# Editing a nanobody against a phasin

The target is a phasin protein from Acetobacteraceae.

Target sequence: MSRSPAADLAPLIKLLQAGVPPARAAAEFSRVLAIWTAELKDDGEQLQERLSGLAEQMTTGIEEMHEGIAEASDKGKPTLRRILATHEAVLDEVRKAQGAG

Starting nanobody, numbered sequentially along the chain: EVQVVESGGGLVQPGGSLRLSCAASGFSPSSRYLAMAWYRQAPGNQHERVAIIFSEGITDYPDSVKGRFTISRDNAKNTGYLQMNSLKSEDTAVYYCARRERRSDSSDRKIYWGQGTQVTVSS

The predicted pose of the binder on its target:
């Protein structure tokens, strides 16, 4: 099985898309962080590059969802808001990892 | 030059299907993954968003088309699609594809539209 950064992130992306409870998505990010930390223990700069890339992508998605929710149907808004909240919680964890690094 | 071109419209009977395409050129490589949306405008009406796909693949539709329309994209071809099934006369409109371009020096993104493609649902 490939160990690419995209393959490592795939399970987290599915949880984010589903809008699972924040603690579950945070746990999956912790798993990814542990994998990357072990792989890159001798290359902290690359670890920070991966975290910054993830943070940037999630920031973009959060901005898009804020804009998209404004035009969402009344029935669609609760689902999108739940998904947004899951994204925001995981982004907070990503930013904490950037600062701990 | 950034360009968006919609295609695939036409005349169809109620209950029929159409697949619209949204070809984009001149966009930066990273912009092909940003959110994309389809809007429609019938004469005398304002634009209505009928589908959006977010950068992470989440989709949303208004009740008027949910279950009948499906947005998708092929990032390798930098092309978006709108599959429209079970078409109704109320779906008659010009359909526009909205694409985003990411500026390299800020988080601002510009939104670009094509000239639209006409969909006419009539017996």
């Amino acid at each position: 099985m490939s160990r690419s950064p995209a393959a490592d992130l795939a399970p987290l992306i599915k949880l984010l898309q589903a809008g699972v409870p924040p603690a579950r998505a945070a746990a999956e990010f912790s798993r990814v962080l542990a994998i990357w930390t072990a792989e890159l223990k001798d290359d902290g700069e690359q670890l920070q590059e991966r975290l910054s890339g993830l943070a940037e992508q999630m920031t973009t998605g959060i901005e898009e969802m804020h804009e998209g929710i404004a035009e969402a149907s009344d029935k669609g808004k609760p689902t999108l808001r739940r998904i947004l909240a899951t994204h925001e919680a995981v982004l907070d964890e990503v930013r904490k990892a950037q600062g701990a690094g | 030059e950034v360009q968006v071109v919609e295609s695939g419209g036409g005349l169809v009977q109620p209950g029929g299907s159409l697949r619209l395409s949204c070809a984009a050129s001149g966009f930066s490589p990273s912009s092909r993954y940003l959110a994309m949306a389809w809007y429609r405008q019938a004469p005398g009406n304002q634009h209505e968003r009928v589908a959006i796909i977010f950068s992470e693949g989440i989709t949303d539709y208004p009740d008027s088309v949910k279950g009948r329309f499906t947005i998708s994209r092929d990032n390798a071809k930098n092309t978006g699609y709108l599959q429209m099934n079970s078409l109704k006369s109320e779906d008659t409109a010009v359909y526009y594809c909205a694409r985003r371009e990411r500026r390299s020096d800020s988080s601002d993104r510009k939104i670009y539209w094509g000239q639209g493609t006409q969909v006419t649902v009539s017996s």

All structures and binding effects described here are computed predictions, not laboratory measurements.

## Mutant 1: L34->R

The binder's L34, in CDR1, only grazes target T60 and E64. Replacing it with arginine is predicted to diminish binding, so the starting design remains the incumbent. The mutant has no reliable pose, leaving it unclear why a positive charge near a glutamate fails to help.

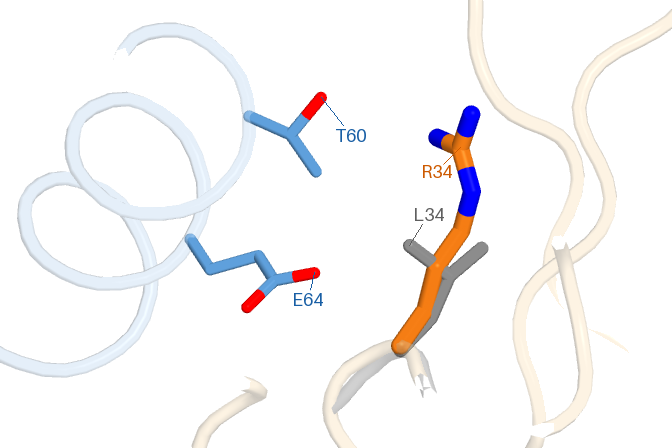
L34->R near target T60 and E64, with the old side chain gray, the new one orange and target residues blue. Each close-up shows one of several predicted models, with close polar atoms joined by dashes; the text counts only contacts that most of the models share.

## Mutant 2: L34->N, A35->P, K110->R

Next to the lightly engaged L34, binder A35 rests against target E64 and hydrogen-bonds to it through the backbone. K110, in CDR3, has no lasting contact. Predicted binding is sharply reduced. Proline lacks a backbone NH and could break the bond to E64, though the other edits may contribute.

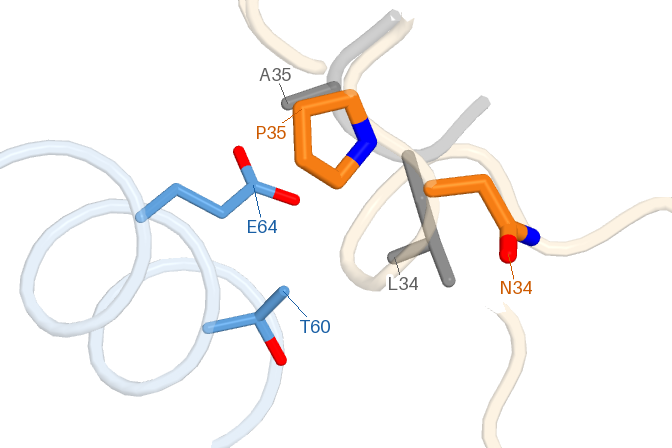
A35->P and L34->N overlaid on the incumbent's pose, with target T60 and E64.

## Mutant 3: S55->A

In CDR2, binder S55 hydrogen-bonds to target E64 through both backbone and side chain. With alanine here, the modelled interface deteriorates. The likely cause is the missing hydroxyl, a compact donor well suited to a carboxylate.

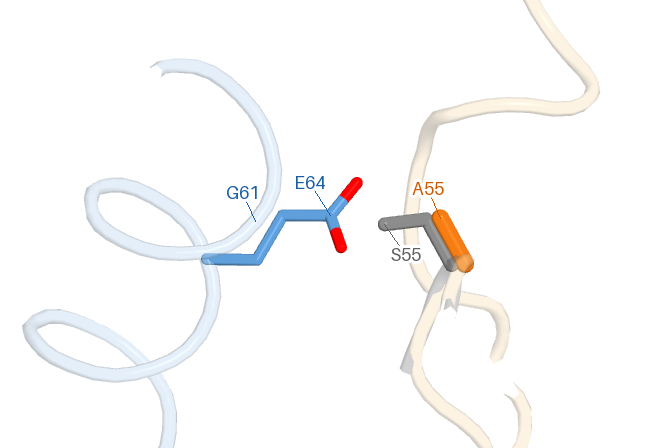
S55->A overlaid on the incumbent's pose, with target G61 and E64.

## Mutant 4: A35->Y, R100->K, S107->Y

Binder A35 sits against target E64, while in CDR3, R100 forms a salt bridge with target E67 and S107 has no regular partner. This mutant is predicted to bind far more weakly. Tyrosine may crowd E64, and lysine may not reproduce arginine's pairing geometry, but the effects cannot be separated.

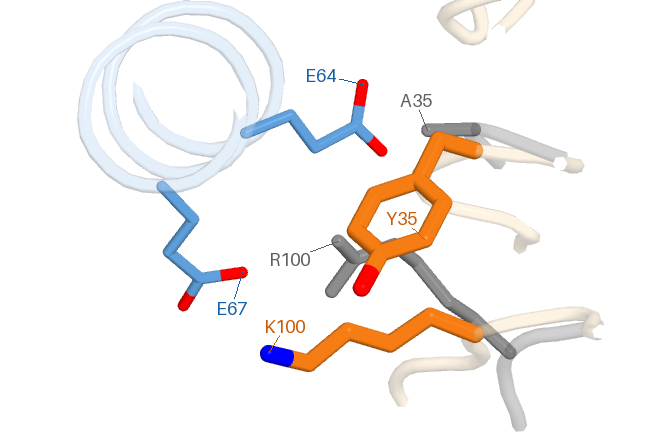
R100->K and A35->Y overlaid on the incumbent's pose, with target E64 and E67.

## Mutant 5: Y61->F, R100->I, R102->E

Binder Y61, in CDR2, brushes target S73, and R100 and R102 form salt bridges with target E67 and E56, respectively. The modelled interface deteriorates badly. Removing one positive charge and reversing another probably leaves CDR3 poorly matched to this acidic helical surface.

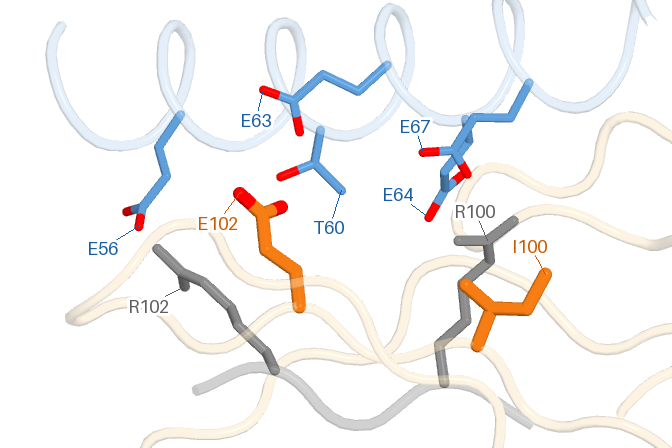
R100->I and R102->E overlaid on the incumbent's pose, with target E56, E63 and E67 among the residues drawn.

## Mutant 6: S104->R

Binder S104 lies in CDR3 without a persistent target contact. Predicted binding is essentially unchanged, and the edit is not kept. Arginine finds no stable partner either, suggesting that extra positive charge does little unless it reaches the target.

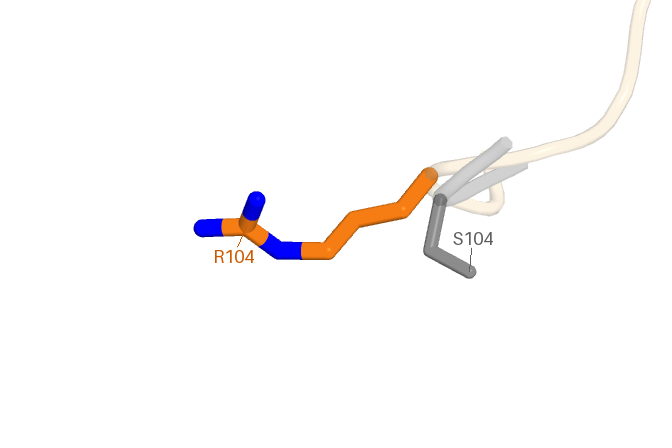
S104->R, with no target residue near enough to draw.

## Mutant 7: F54->V, S107->R, R109->K

In CDR2, binder F54 lies across target E64, M65 and G68. In CDR3, S107 is unengaged and R109 pairs with target E63. Together the edits are predicted to diminish binding. A helical glycine such as G68 leaves room for an aromatic ring, which valine may be too short to fill. The altered salt bridge could also matter.

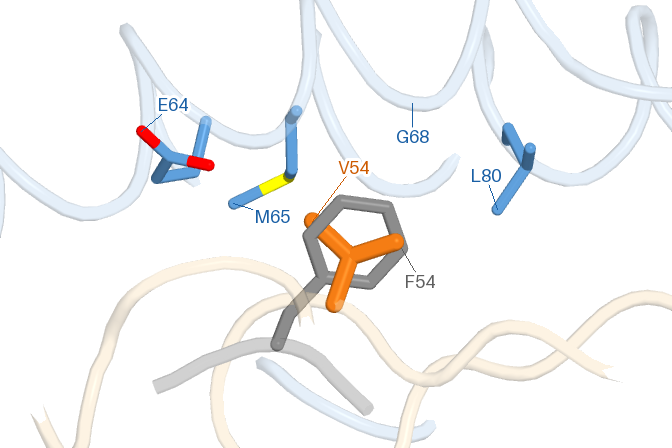
F54->V with target E64, M65, G68 and L80.

## Mutant 8: F54->N, S107->N, R109->D

The same binder positions change: F54 on the target helix, the free S107, and R109 opposite target E63. Predicted binding is greatly reduced. Asparagine gives up the ring's broad nonpolar surface, and aspartate puts a negative charge near glutamates. Either could explain a loss larger than mutant 7's.

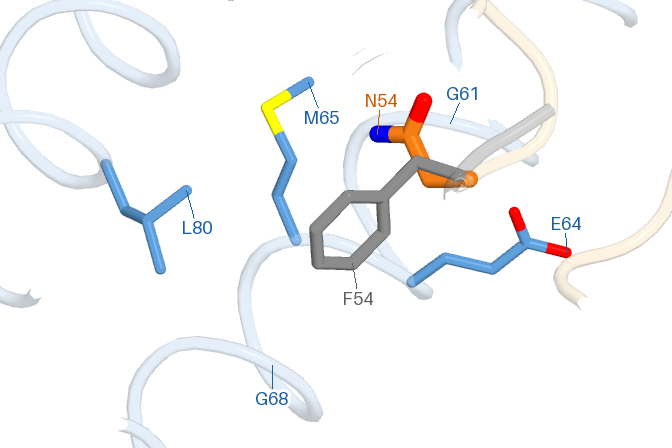
F54->N with target G61, E64, M65, G68 and L80.

## Mutant 9: A35->G

Binder A35 both touches target E64 and offers it a backbone hydrogen bond. The glycine version is predicted to bind more weakly. Glycine could still make that bond, so lost methyl packing or a more flexible backbone is the likelier cause.

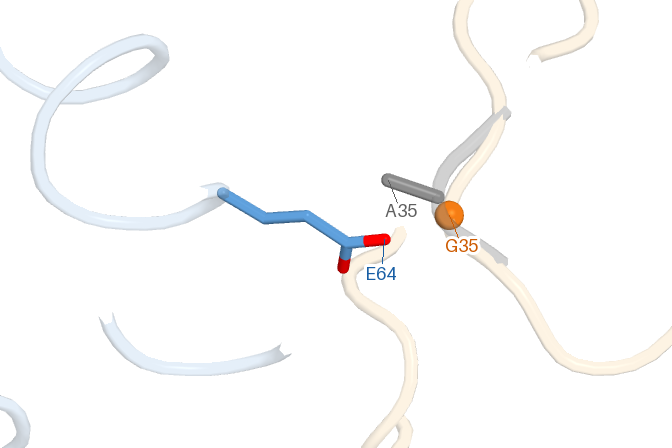
A35->G beside target E64.

## Mutant 10: E56->D

The binder's own E56, in CDR2, has a backbone hydrogen bond to target Q17, and it leans on and hydrogen-bonds to target H87. Shortening it to aspartate is predicted to diminish binding. Since the charge is preserved, the shorter side chain may place its carboxylate less favorably.

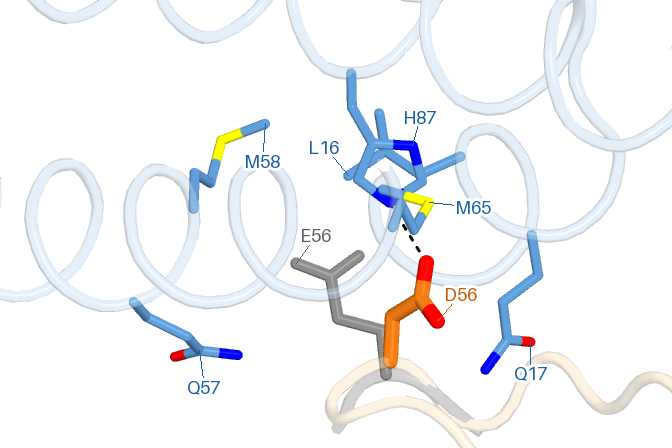
Binder E56->D with target Q17, H87 and their neighbors.

## Mutant 11: D60->Y

Binder D60, in CDR2, rests against target L80. The modelled interface deteriorates with tyrosine in its place. An aromatic ring might seem a natural partner for leucine, but it may be too bulky here. No dependable pose is available to confirm that.

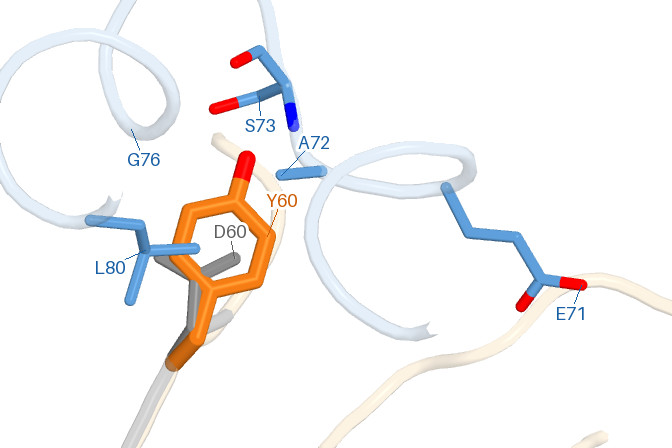
D60->Y overlaid on the incumbent's pose, with target E71, A72, S73, G76 and L80.

## Mutant 12: L34->R, E56->K, I58->W

Binder L34 skims target T60 and E64, binder E56 bonds to Q17 and H87, and I58, also in CDR2, nestles against target Q17 and I83. Predicted binding is reduced. Lysine may suit H87 poorly and tryptophan may be oversized, but L34->R is already unfavorable alone, so neither can be singled out.

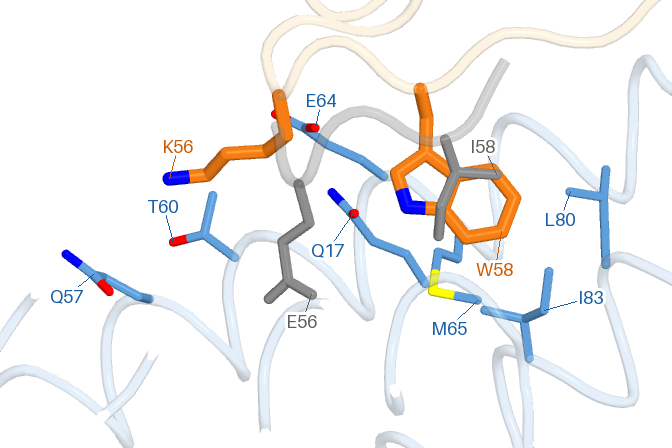
I58->W and E56->K with target Q17, M65, I83 and nearby residues.

## Mutant 13: E56->D, R100->K, S104->R

Binder E56 engages target Q17 and H87, R100 pairs with target E67, and S104 has no regular partner. The combination is predicted to bind more weakly. E56->D alone has a similar effect and S104->R alone is about neutral, so this says little about lysine at position 100.

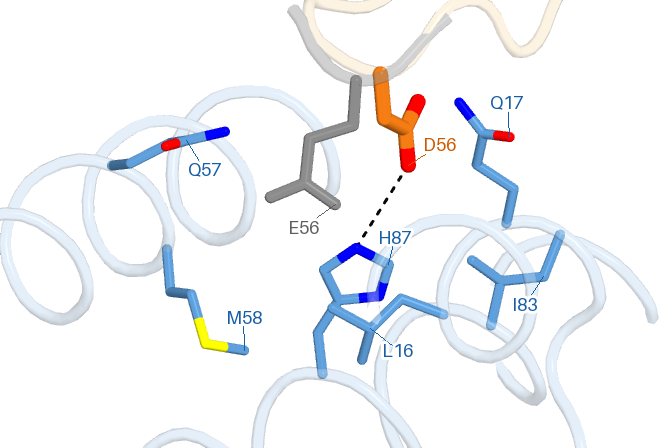
Binder E56->D with target Q17, I83, H87 and nearby residues.

## Mutant 14: L34->V, R100->H, R109->K

Binder L34 makes only glancing contact, whereas R100 and R109 form salt bridges with target E67 and E63. These edits are predicted to diminish binding severely. Histidine is mostly uncharged at neutral pH and lysine is shorter than arginine, so both bridges may suffer. Valine's share is unknown.

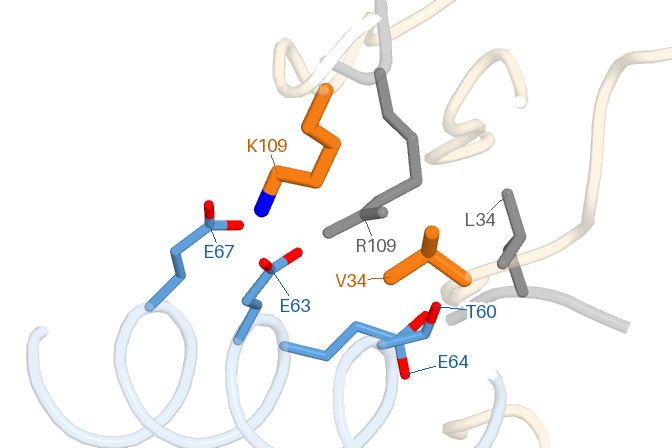
R109->K and L34->V overlaid on the incumbent's pose, with target T60, E63, E64 and E67.

## Mutant 15: L34->K, R100->H, S107->N

Binder L34 borders target T60 and E64, R100 pairs with target E67, and S107 is unengaged. The modelled interface deteriorates. Losing the charge opposite E67 is a plausible cause, and a new lysine in CDR1 does not appear to compensate.

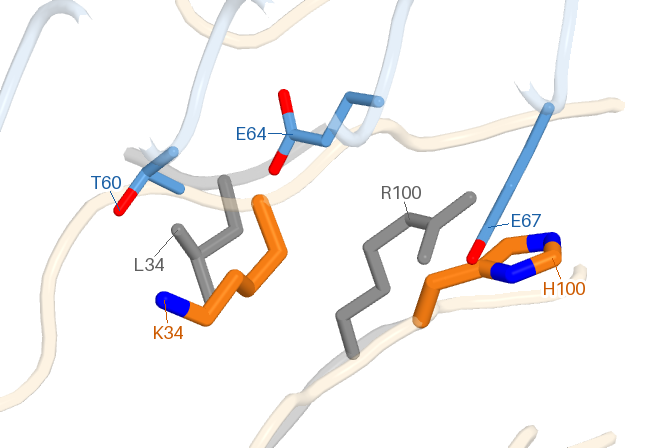
L34->K and R100->H with target T60, E64 and E67.

## Mutant 16: S55->G, D60->S, Y61->D

Within the binder's CDR2, S55 bonds to target E64, D60 meets L80 and Y61 grazes S73. Predicted binding is reduced. Glycine removes the same hydroxyl as alanine does in mutant 3, which could be enough to account for the loss.

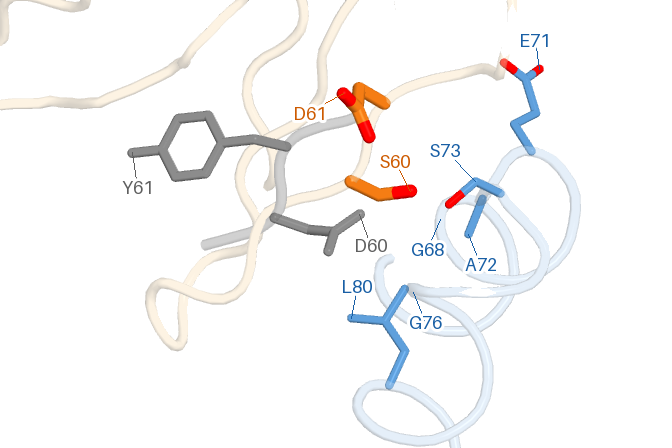
D60->S and Y61->D with target E71, S73, L80 and their neighbors.

## Mutant 17: L34->R, E56->N, G57->D

Binder L34 lightly touches target T60 and E64, binder E56 bonds to target Q17 and H87, and the adjacent G57 just reaches Q17. The edits are predicted to boost binding greatly, and this mutant becomes the incumbent.

R34 now lies against T60. N56 keeps the hydrogen bonds to Q17 and H87 but no longer presses on H87, and D57 only brushes Q17. Elsewhere, binder D60 gains contact with target A72, while framework R49 loses its packing against target G68 and framework D63 loses its salt bridge to target K75.

A neutral amide may suit position 56 better than a charge does, but these contacts do not fully explain so large a gain, and no single edit can take the credit. L34->R is unfavorable alone, so it either depends on its companions or is outweighed by them.

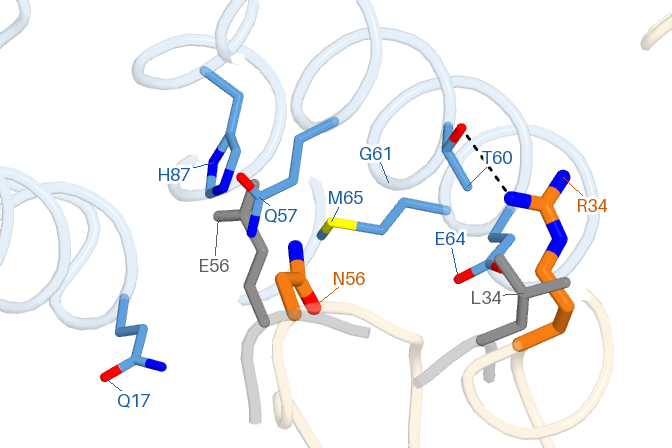
E56->N and L34->R with target Q17, T60, E64, H87 and nearby residues.

## Mutant 18: Y61->L

In the new incumbent, binder Y61 still only skims target S73. Predicted binding is improved with leucine, and the edit is carried forward. L61 makes no lasting target contact, but the salt bridge from binder D63 to target K75 returns. The benefit may be indirect, with the smaller side chain letting the neighboring backbone settle toward the target's loop.

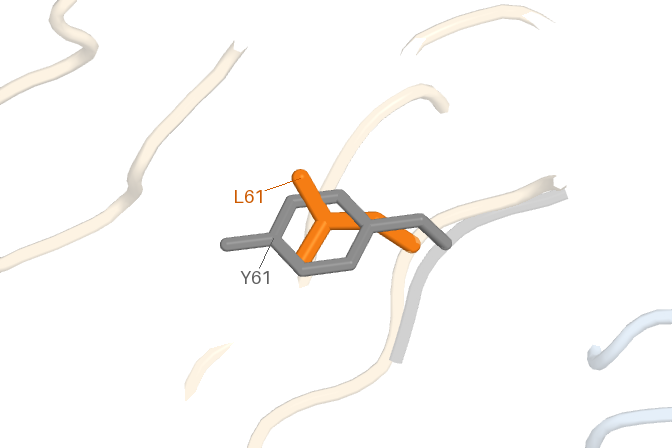
Y61->L, with no target residue near enough to draw.

## Mutant 19: Y33->A, A35->G, D60->G

Binder Y33, in CDR1, rests on target T60 and hydrogen-bonds to E63. A35 holds target E64, and D60 sits against target A72 and L80. The mutant is predicted to bind much more weakly, and the incumbent stands.

A33 and G60 have no stable contacts, and G35 merely grazes E64. Binder Y39 and R109 also lose their packing against target E71 and E67. Trimming these side chains together probably loosens the interface beyond the edited sites.

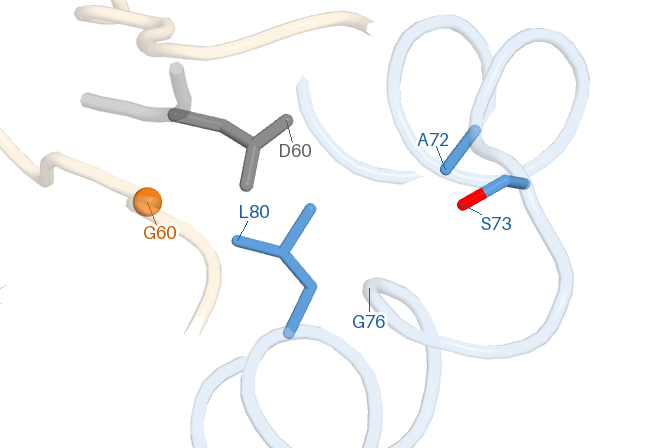
D60->G with target A72, S73, G76 and L80.

## The best design

Mutant 18 is the best overall. It carries L34->R, E56->N, G57->D and Y61->L and is predicted to bind far more tightly than the starting nanobody, although confidence in its modelled interface is only moderate.

Final sequence: EVQVVESGGGLVQPGGSLRLSCAASGFSPSSRYRAMAWYRQAPGNQHERVAIIFSNDITDLPDSVKGRFTISRDNAKNTGYLQMNSLKSEDTAVYYCARRERRSDSSDRKIYWGQGTQVTVSS

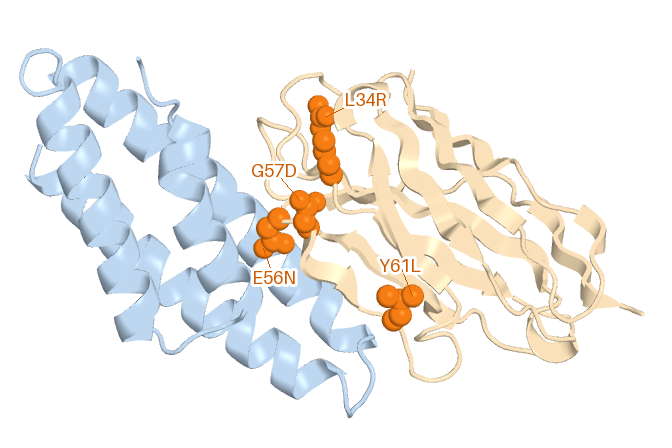
The final complex, with the target pale blue, the binder pale orange and side chains that differ from the start as orange spheres.

## What this target wants from a binder

The predictions favor hydrogen-bond donors and well-placed positive charges along the target's glutamate-rich helical face. Target E64 is central, engaging the backbones of binder R34, A35 and S55 as well as the S55 hydroxyl. Single edits support keeping alanine at 35 and serine at 55.

Arginines meet the surrounding acids. In the final model, binder R32 pairs with target E56, R102 with E63, R100 and R109 with E67, and R49 with E71. R102 and R109 have changed partners since the start, so the exact pairings may be flexible. Binder Y33 and Y39 add hydrogen bonds to target E63 and E71, and the acidic D63 meets target K75.

In CDR2, the favored design has an aromatic F54 over target M65 and G68, an aliphatic I58 against Q17, M65 and I83, and a compact D60 beside A72 and L80. Binder N56 supplies a neutral polar partner for target H87, though it is tested only alongside R34 and D57. Leucine is preferred to tyrosine at binder position 61.

The predictions argue against glycine at binder position 35, losing the hydroxyl at 55, aspartate at 56 and tyrosine at 60. With less certainty, because the edits come in groups, they also disfavor proline or bulk at 35, shrinking Y33 or F54, and removing or reversing the positive charges of the contacting CDR3 arginines.